Researcher: Two sequences to start from. The target is a DUF1797 family protein from Bacillaceae, possibly one domain of it: MDLEELKKYLEIGHDIEFKFNNEKYSITPTGTGFCLTKFYNLDHQEYEHFDEFINKVTLNKYKLKDILDQINEIFIY
The binder is a nanobody of 113 residues, numbered straight along the chain: QVQLQESGGGLVQAGGSLRLSCAASGNISSIPIMGWYRQAPGKEREFVAAILREGNALYADSVKGRFTISRDNAKNTVYLQMNSLKPEDTAVYYCASPGGEYWGQGTQVTVSS

Here is the predicted structure of the unmutated complex.
């Protein structure tokens, strides 16, 4: 997954589920922004704009933009 | 801080349906996500479903197409509609909010074959 693919899917309105370090996450576009949710404990990060989301959202202290090539089991909904 | 109370569990035959309720003591309209987990005897707690404040829903693969989560902010309640129940769905079901500060006693769901 690269940043352009991610942006395209989210701006169209797709939900994206994936794994990173054996933990499952969802990225959900909403009417008010973009949300990352960790399934294990409902850790939840929400940002209004895509640029803000991609630059600030983290998975276990890793920035999403830095680990896009390390996510796996990707499903687009 | 919100306190959560689960209800609606019971004994049901395979193929049947149940609706679980999670009543909150505080205003859930400000809570960004609420969810359901379950734990069967001898197993780890597992994610079942979650619903965002905006109404978007997330589901575990094992329940997709069978379970529906919904949220009624006016009633301060989250629901889990469980259809096409299987014996594998037998567990104690827990309602949750972010941070996991309170997990109630849960509600027992038992699905007989």
């Amino acid at each position: 997954m690269d940043l352009e693919e991610l942006k395209k899917y989210l701006e169209i309105g797709h939900d994206i589920e994936f794994k990173f370090n054996n933990e499952k996450y969802s990225i959900t576009p909403t009417g008010t922004g973009f949300c990352l949710t960790k399934f294990y404990n409902l850790d939840h990060q929400e940002y209004e704009h895509f640029d803000e989301f991609i630059n600030k959202v983290t998975l276990n202290k890793y920035k999403l933009k830095d680990i896009l090539d390390q996510i796996n089991e990707i499903f687009i909904y | 801080q919100v306190q959560l109370q689960e209800s609606g569990g019971g004994l049901v035959q395979a193929g049947g349906s149940l609706r679980l309720s999670c009543a909150a003591s505080g205003n859930i309209s400000s809570i960004p996500i609420m969810g359901w987990y379950r734990q069967a005897p001898g197993k780890e707690r597992e994610f079942v479903a979650a619903i965002l404040r905006e109404g978007n829903a997330l589901y575990a693969d094992s329940v997709k197409g069978r379970f529906t989560i919904s949220r009624d902010n006016a009633k301060n309640t989250v629901y889990l509609q469980m259809n096409s129940l299987k014996p594998e769905d037998t567990a104690v079901y827990y309602c949750a909010s972010p941070g996991g500060e309170y997990w109630g006693q849960g509600t027992q769901v038992t699905v007989s074959s």
Where does the binder sit?

Modeller: On a patch of strands and loops. The middle is fairly greasy, with the target's T28, C35, T37, F39 and L42. Around it lie polar T30, T32, N41 and H44, and charged E17, K24, D43 and E46. From the binder, I33 in CDR1 and L52 and L58 in CDR2 cover the middle, and framework residues Y37, F47, D61 and K64 add contacts. All of this is computed: poses and rankings come from a model's interface score, not from measurement, and whether any design really binds is unknown.

Researcher: First design: I33->L/L52->F. What do the old residues touch?

Modeller: I33 rests against the target's T37, L42 and H44, and L52 against T28 and C35. Together the swaps are predicted to be helpful, and this design becomes the baseline. F52 keeps both of its neighbours and adds T30. L33 keeps T37 and L42 but leaves H44, which the binder's P98 now covers. R53 loses its salt bridge with the target's E46. The broader aromatic ring at 52 may account for some of the gain, but the two swaps aren't separated.

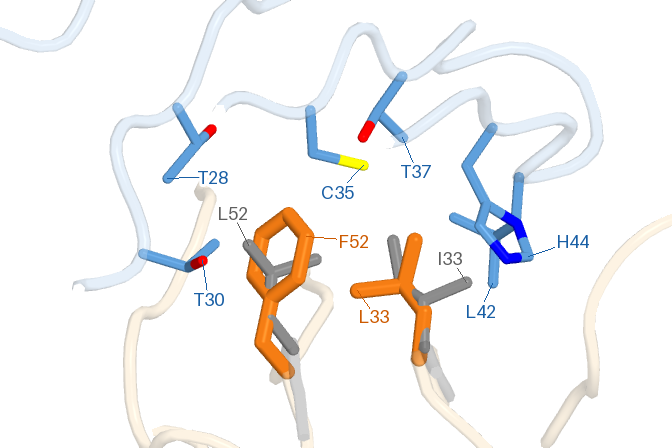
I33->L/L52->F beside the target's T28, T30, C35, T37, L42 and H44 (old side chains gray, new ones orange, target residues blue). Here and below, any dashes link polar atoms that lie close in one sampled model; the description keeps to bonds found in a majority of the models.

Researcher: Next, CDR3: G99->Y. Glycine has no side chain, so what is it doing there?

Modeller: Its backbone hydrogen-bonds to the backbone of the target's N41. The swap is predicted to be very harmful, so the baseline stands. The model finds no placement it trusts for Y99, which leaves no new contacts to read. A likely reason is size: a large ring has to fit where there was no side chain at all.

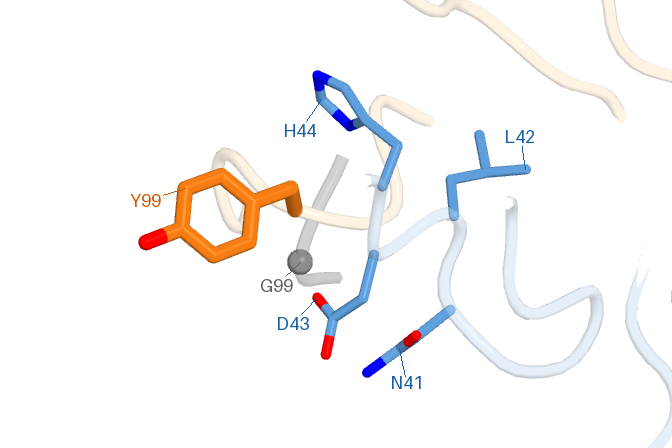
G99->Y, laid onto the earlier design's pose, near the target's N41, L42, D43 and H44.

Researcher: Then F52->Q/G99->T, with F52 against T28, T30 and C35, and G99 still paired with N41 through its backbone.

Modeller: This design ranks far lower, and the baseline is unchanged. Neither new residue gets a reliable position. Glutamine is polar and lacks the ring that covers the greasy surface around C35, which may be part of the trouble. T99 changes at the same time, so the blame can't be assigned.

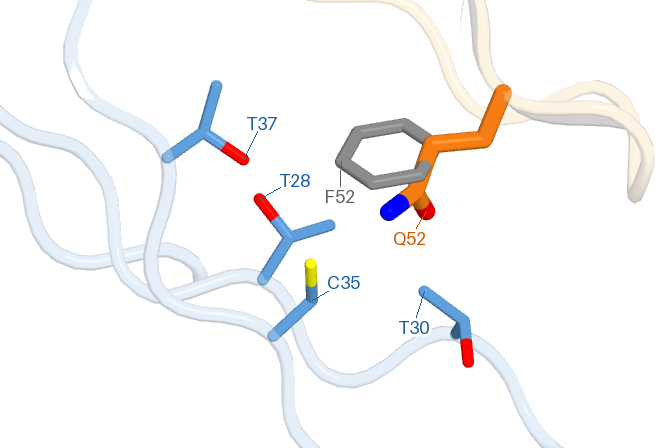
F52->Q/G99->T, laid onto the earlier design's pose, with the target's T28, T30, C35 and T37.

Researcher: Back to CDR1, with P32->V alone. P32 touches only H44, correct?

Modeller: Yes, it leans on the target's H44. V32 ranks higher, and it joins the baseline. Valine keeps the H44 contact, while R53 regains its salt bridge with E46. That returning charge pair is a plausible contributor, since the contact at 32 itself looks much the same.

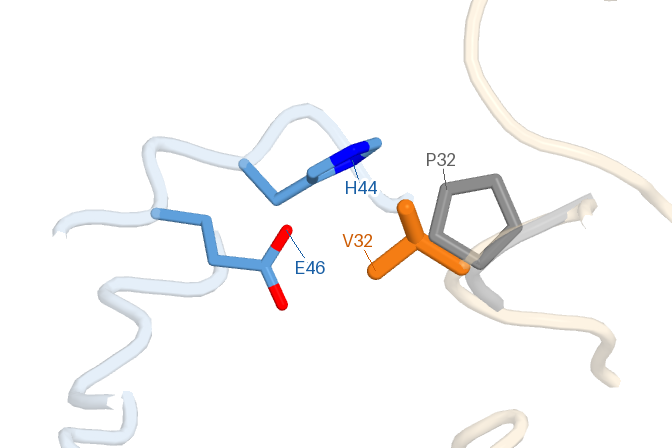
P32->V next to the target's H44 and E46.

Researcher: What about V32->K/G99->N? V32 sits on H44, and G99 now only grazes N41 and D43.

Modeller: The pair is predicted to be helpful, and both swaps carry forward. K32 still lies on H44 and forms a salt bridge with E46, taking over from R53, which lets go of it. N99 hydrogen-bonds to N41 and D43, rests on D43, and also bonds to N41 backbone to backbone. Elsewhere, A50 reaches L42, Y37 drops one of its hydrogen bonds, and K64 comes near K24, a like charge. The likely reason is better matching of charge and polarity at this edge, though the two swaps' shares are unknown.

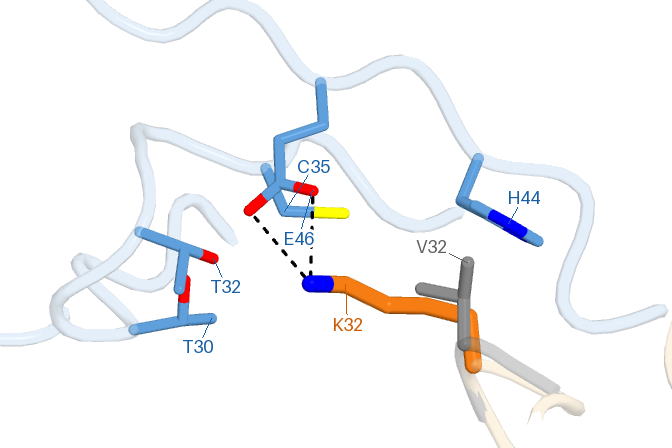
V32->K/G99->N with the target's T30, T32, C35, H44 and E46.

Researcher: Now L33->P. In this baseline, L33 lies against T37 and H44.

Modeller: That swap is predicted to be strongly harmful, and the baseline doesn't move. No dependable pose comes out for P33. Proline is rigid and smaller than leucine, so it probably can't fill the same space.

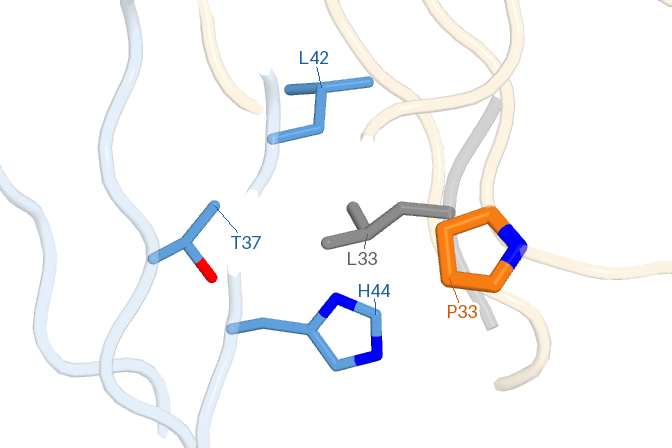
L33->P, laid onto the earlier design's pose, facing the target's T37, L42 and H44.

Researcher: Two histidines next: K32->H/P98->H. K32 holds H44 and E46, and P98 covers L42 and H44.

Modeller: Far lower in the ranking, so the baseline stays. The model can't place either histidine with confidence. Histidine is a less dependable positive charge than lysine, which could weaken the pairing with E46, and at 98 it puts a polar ring where proline met L42. Either swap could be responsible, or both.

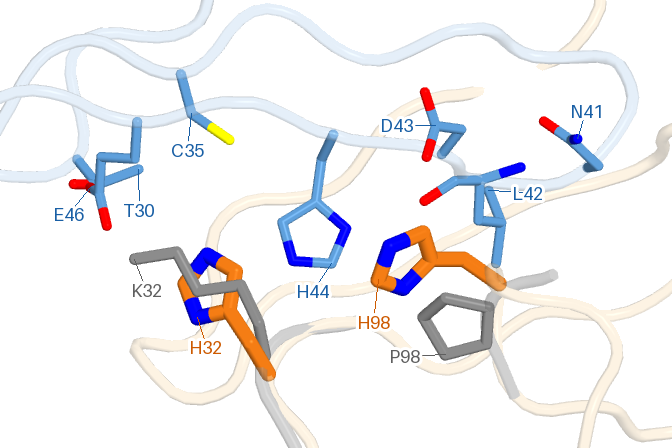
K32->H/P98->H, laid onto the earlier design's pose, around the target's T30, C35, N41, L42, D43, H44 and E46.

Researcher: Then CDR2, E54->G/L58->M. What do those two hold?

Modeller: E54 sits on the target's T30 and hydrogen-bonds to T32, despite lying near E46, a like charge. L58 covers S26, T37 and F39. The design ranks far lower and isn't adopted. M58 keeps all three of its contacts, whereas G54 has no lasting one. In CDR1, K32 comes off H44, and L33 comes off both T37 and H44. Losing the side chain at 54 looks the likelier cause, but no design tests it alone.

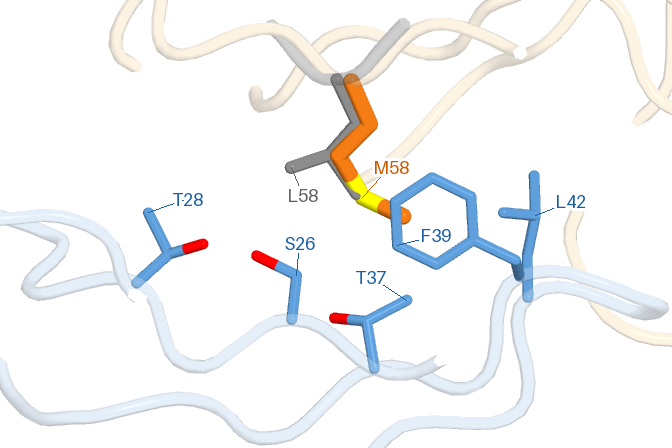
L58->M, from the E54->G/L58->M design, by the target's S26, T28, T37, F39 and L42.

Researcher: And L58->R/P98->G, at the same L58 and at P98, which covers L42 and H44?

Modeller: Predicted to be very harmful; the baseline is kept. Neither residue ends up in a pose worth reading. Arginine brings a charge to a spot where leucine lies on F39, and glycine removes the side chain at 98. Both changes are plausible culprits, and they can't be told apart.

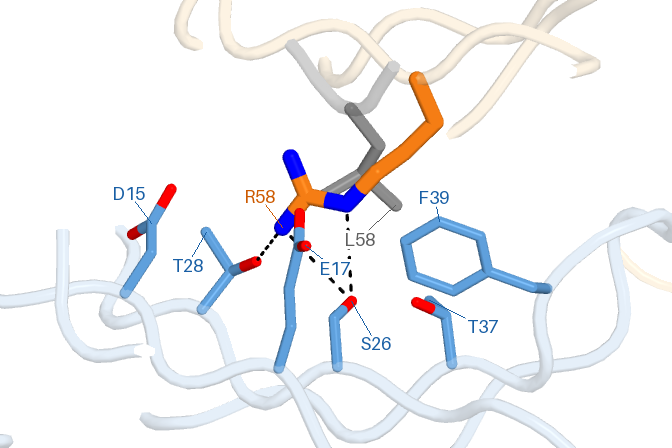
L58->R, from the L58->R/P98->G design, near the target's D15, E17, S26, T28, T37 and F39.

Researcher: L33->D comes next, a single swap where leucine touches T37 and H44.

Modeller: It ranks far below the baseline, which remains in place. D33 has no trustworthy placement. Aspartate is short and negatively charged, so it is poorly suited to a position held by a greasy side chain.

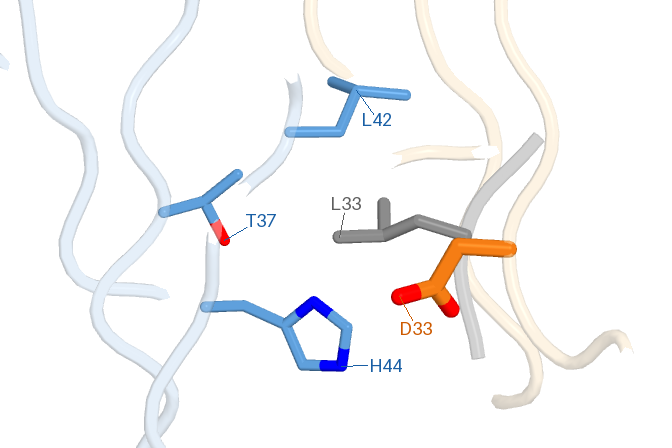
L33->D, laid onto the earlier design's pose, with the target's T37, L42 and H44.

Researcher: How does K32->Y/F52->L fare? K32 has H44 and the salt bridge with E46; F52 has T28, T30 and C35.

Modeller: Much lower in the ranking, and neither swap is kept. Y32 actually makes plenty of contacts: it lies on C35, H44 and E46 and hydrogen-bonds to E46. L52 keeps T28 and C35 but loses T30, and N56 lets go of T30 too. The lost lysine charge and the lost ring may both matter, yet the contacts don't fully explain so large a drop.

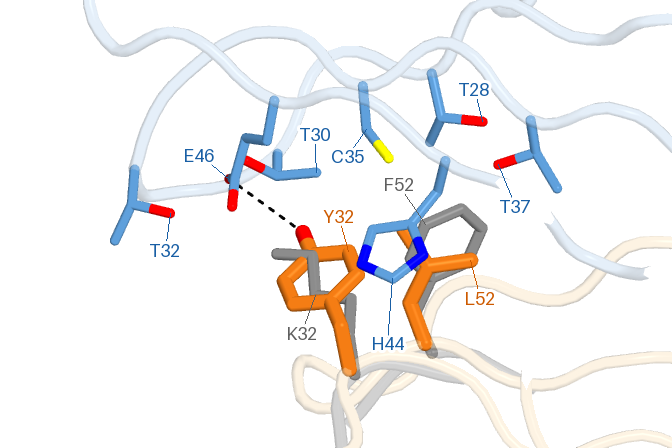
K32->Y/F52->L among the target's T28, T30, T32, C35, T37, H44 and E46.

Researcher: Now L33->A/A96->S. L33 is on T37 and H44, and A96 in CDR3 only brushes L42.

Modeller: Predicted to be strongly harmful, leaving the baseline as it was. Both residues lack a pose the model stands behind. Alanine is much smaller than leucine and probably leaves space unfilled at 33, though S96 can't be cleared.

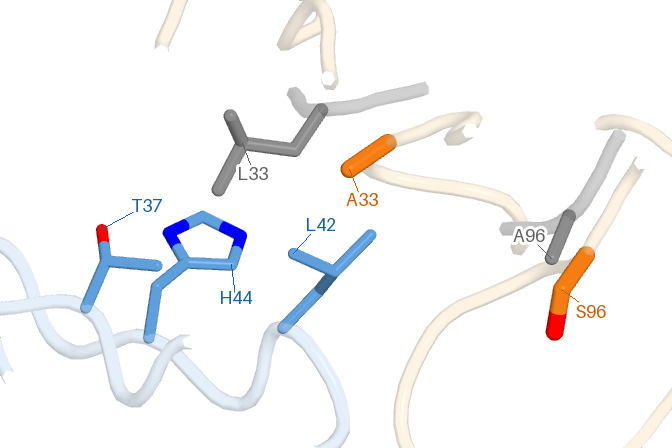
L33->A/A96->S by the target's T37, L42 and H44.

Researcher: Another at 33: L33->V/Y59->F. Y59 has only glancing contact with E17 and F39.

Modeller: This pair is predicted to be harmless, ranking about level, so the baseline holds. V33 lies on L42 and H44 instead of T37 and H44, and F59 touches the target as lightly as before. N56 gains a hydrogen bond to the backbone of P29, while A50 loses L42. Valine is still greasy and bulkier than alanine, which may be enough here.

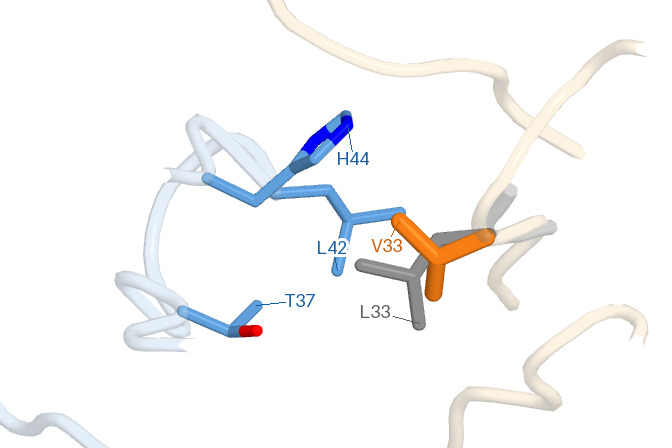
L33->V, from the L33->V/Y59->F design, against the target's T37, L42 and H44.

Researcher: F52->Q/N56->L? F52 covers T28, T30 and C35, and N56 sits on T28 and T30.

Modeller: It falls far down the ranking, and the baseline stays. Q52 is left with a hydrogen bond to T28, and L56 with T28 alone. E54 also loses T30 and its hydrogen bond to T32, so all three of the binder's contacts with T30 are gone. Replacing the ring with a polar chain probably contributes, but N56 changes too.

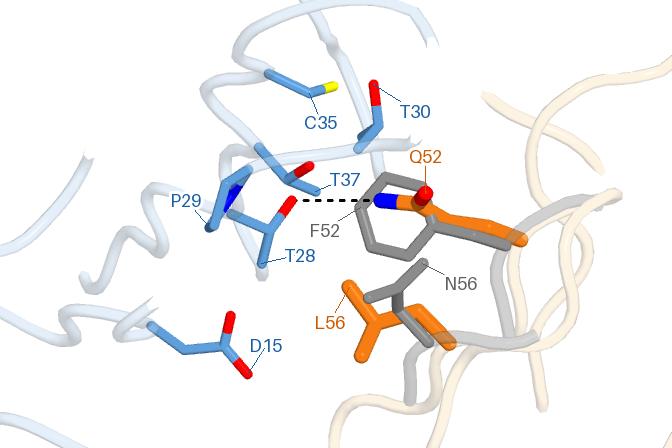
F52->Q/N56->L over the target's D15, T28, P29, T30, C35 and T37.

Researcher: Then L58->F/P98->L, greasy for greasy. L58 covers S26, T37 and F39; P98 covers L42 and H44.

Modeller: Predicted to be very harmful, so nothing changes in the baseline. No reliable pose emerges for either residue. Since both replacements are greasy, lost greasiness isn't the obvious answer; a poor fit of size or shape is possible, at one position or both.

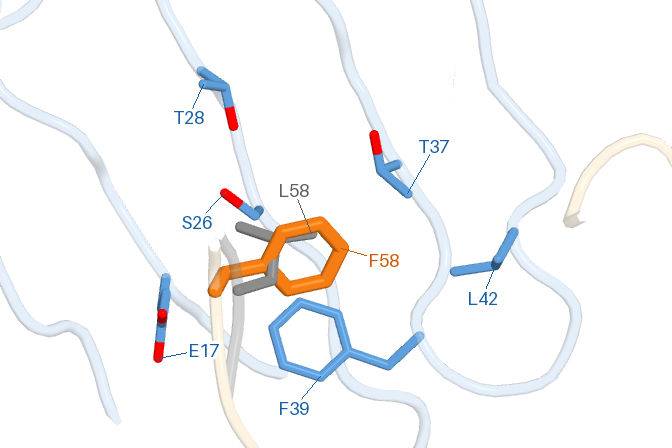
L58->F, from the L58->F/P98->L design, laid onto the earlier design's pose, near the target's E17, S26, T28, T37, F39 and L42.

Researcher: And A50->V/F52->M, where A50 touches L42 and F52 has its usual three?

Modeller: Far lower again, and the baseline is retained. Neither V50 nor M52 is placed with confidence. Valine is bulkier than alanine, and methionine has no ring, so either could disturb the fit; the design doesn't show which.

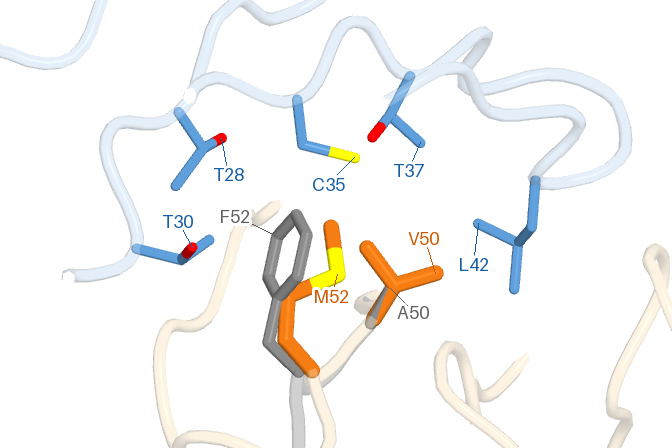
A50->V/F52->M, laid onto the earlier design's pose, with the target's T28, T30, C35, T37 and L42.

Researcher: So which design ranks highest overall?

Modeller: The one carrying K32, L33, F52 and N99. It is predicted to be far better than the start, with a confidently modelled interface. Its sequence: QVQLQESGGGLVQAGGSLRLSCAASGNISSIKLMGWYRQAPGKEREFVAAIFREGNALYADSVKGRFTISRDNAKNTVYLQMNSLKPEDTAVYYCASPNGEYWGQGTQVTVSS

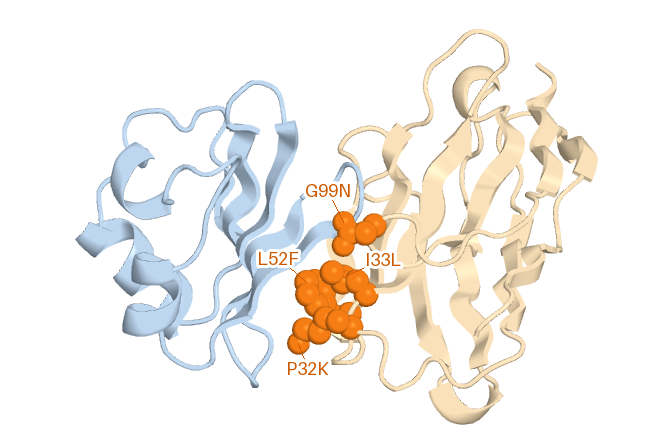
The whole final complex, target pale blue and binder pale orange, with the side chains that differ from the start as orange spheres.

Researcher: What does this target want from a binder?

Modeller: The predictions favor a greasy centre with matched charges around it. Position 33 has the clearest evidence: leucine or valine serves against T37, L42 and H44, while proline and aspartate, each tested alone, are strongly disfavored, and alanine also fails, though alongside another swap.

At 52, phenylalanine over T28, T30 and C35 is favored. Every design that replaces it with glutamine, leucine or methionine ranks far lower, but always with a second swap. Leucine at 58 and proline at 98 rest on similarly shared evidence, so keeping them is the cautious choice.

At 32, the best design has a lysine, lying on H44 and pairing with E46. At 99, an asparagine facing N41 and D43 belongs to that design, while a bulky tyrosine is best avoided. E54, with its hydrogen bond to T32, seems worth keeping despite nearby E46.

On the framework, Y37 hydrogen-bonds to the backbone of F39 and Y40, F47 covers F39 and L42, D61 pairs with K24, and K64 pairs with E17. None of these four is varied, so their importance is expected from the modelled contacts, not tested.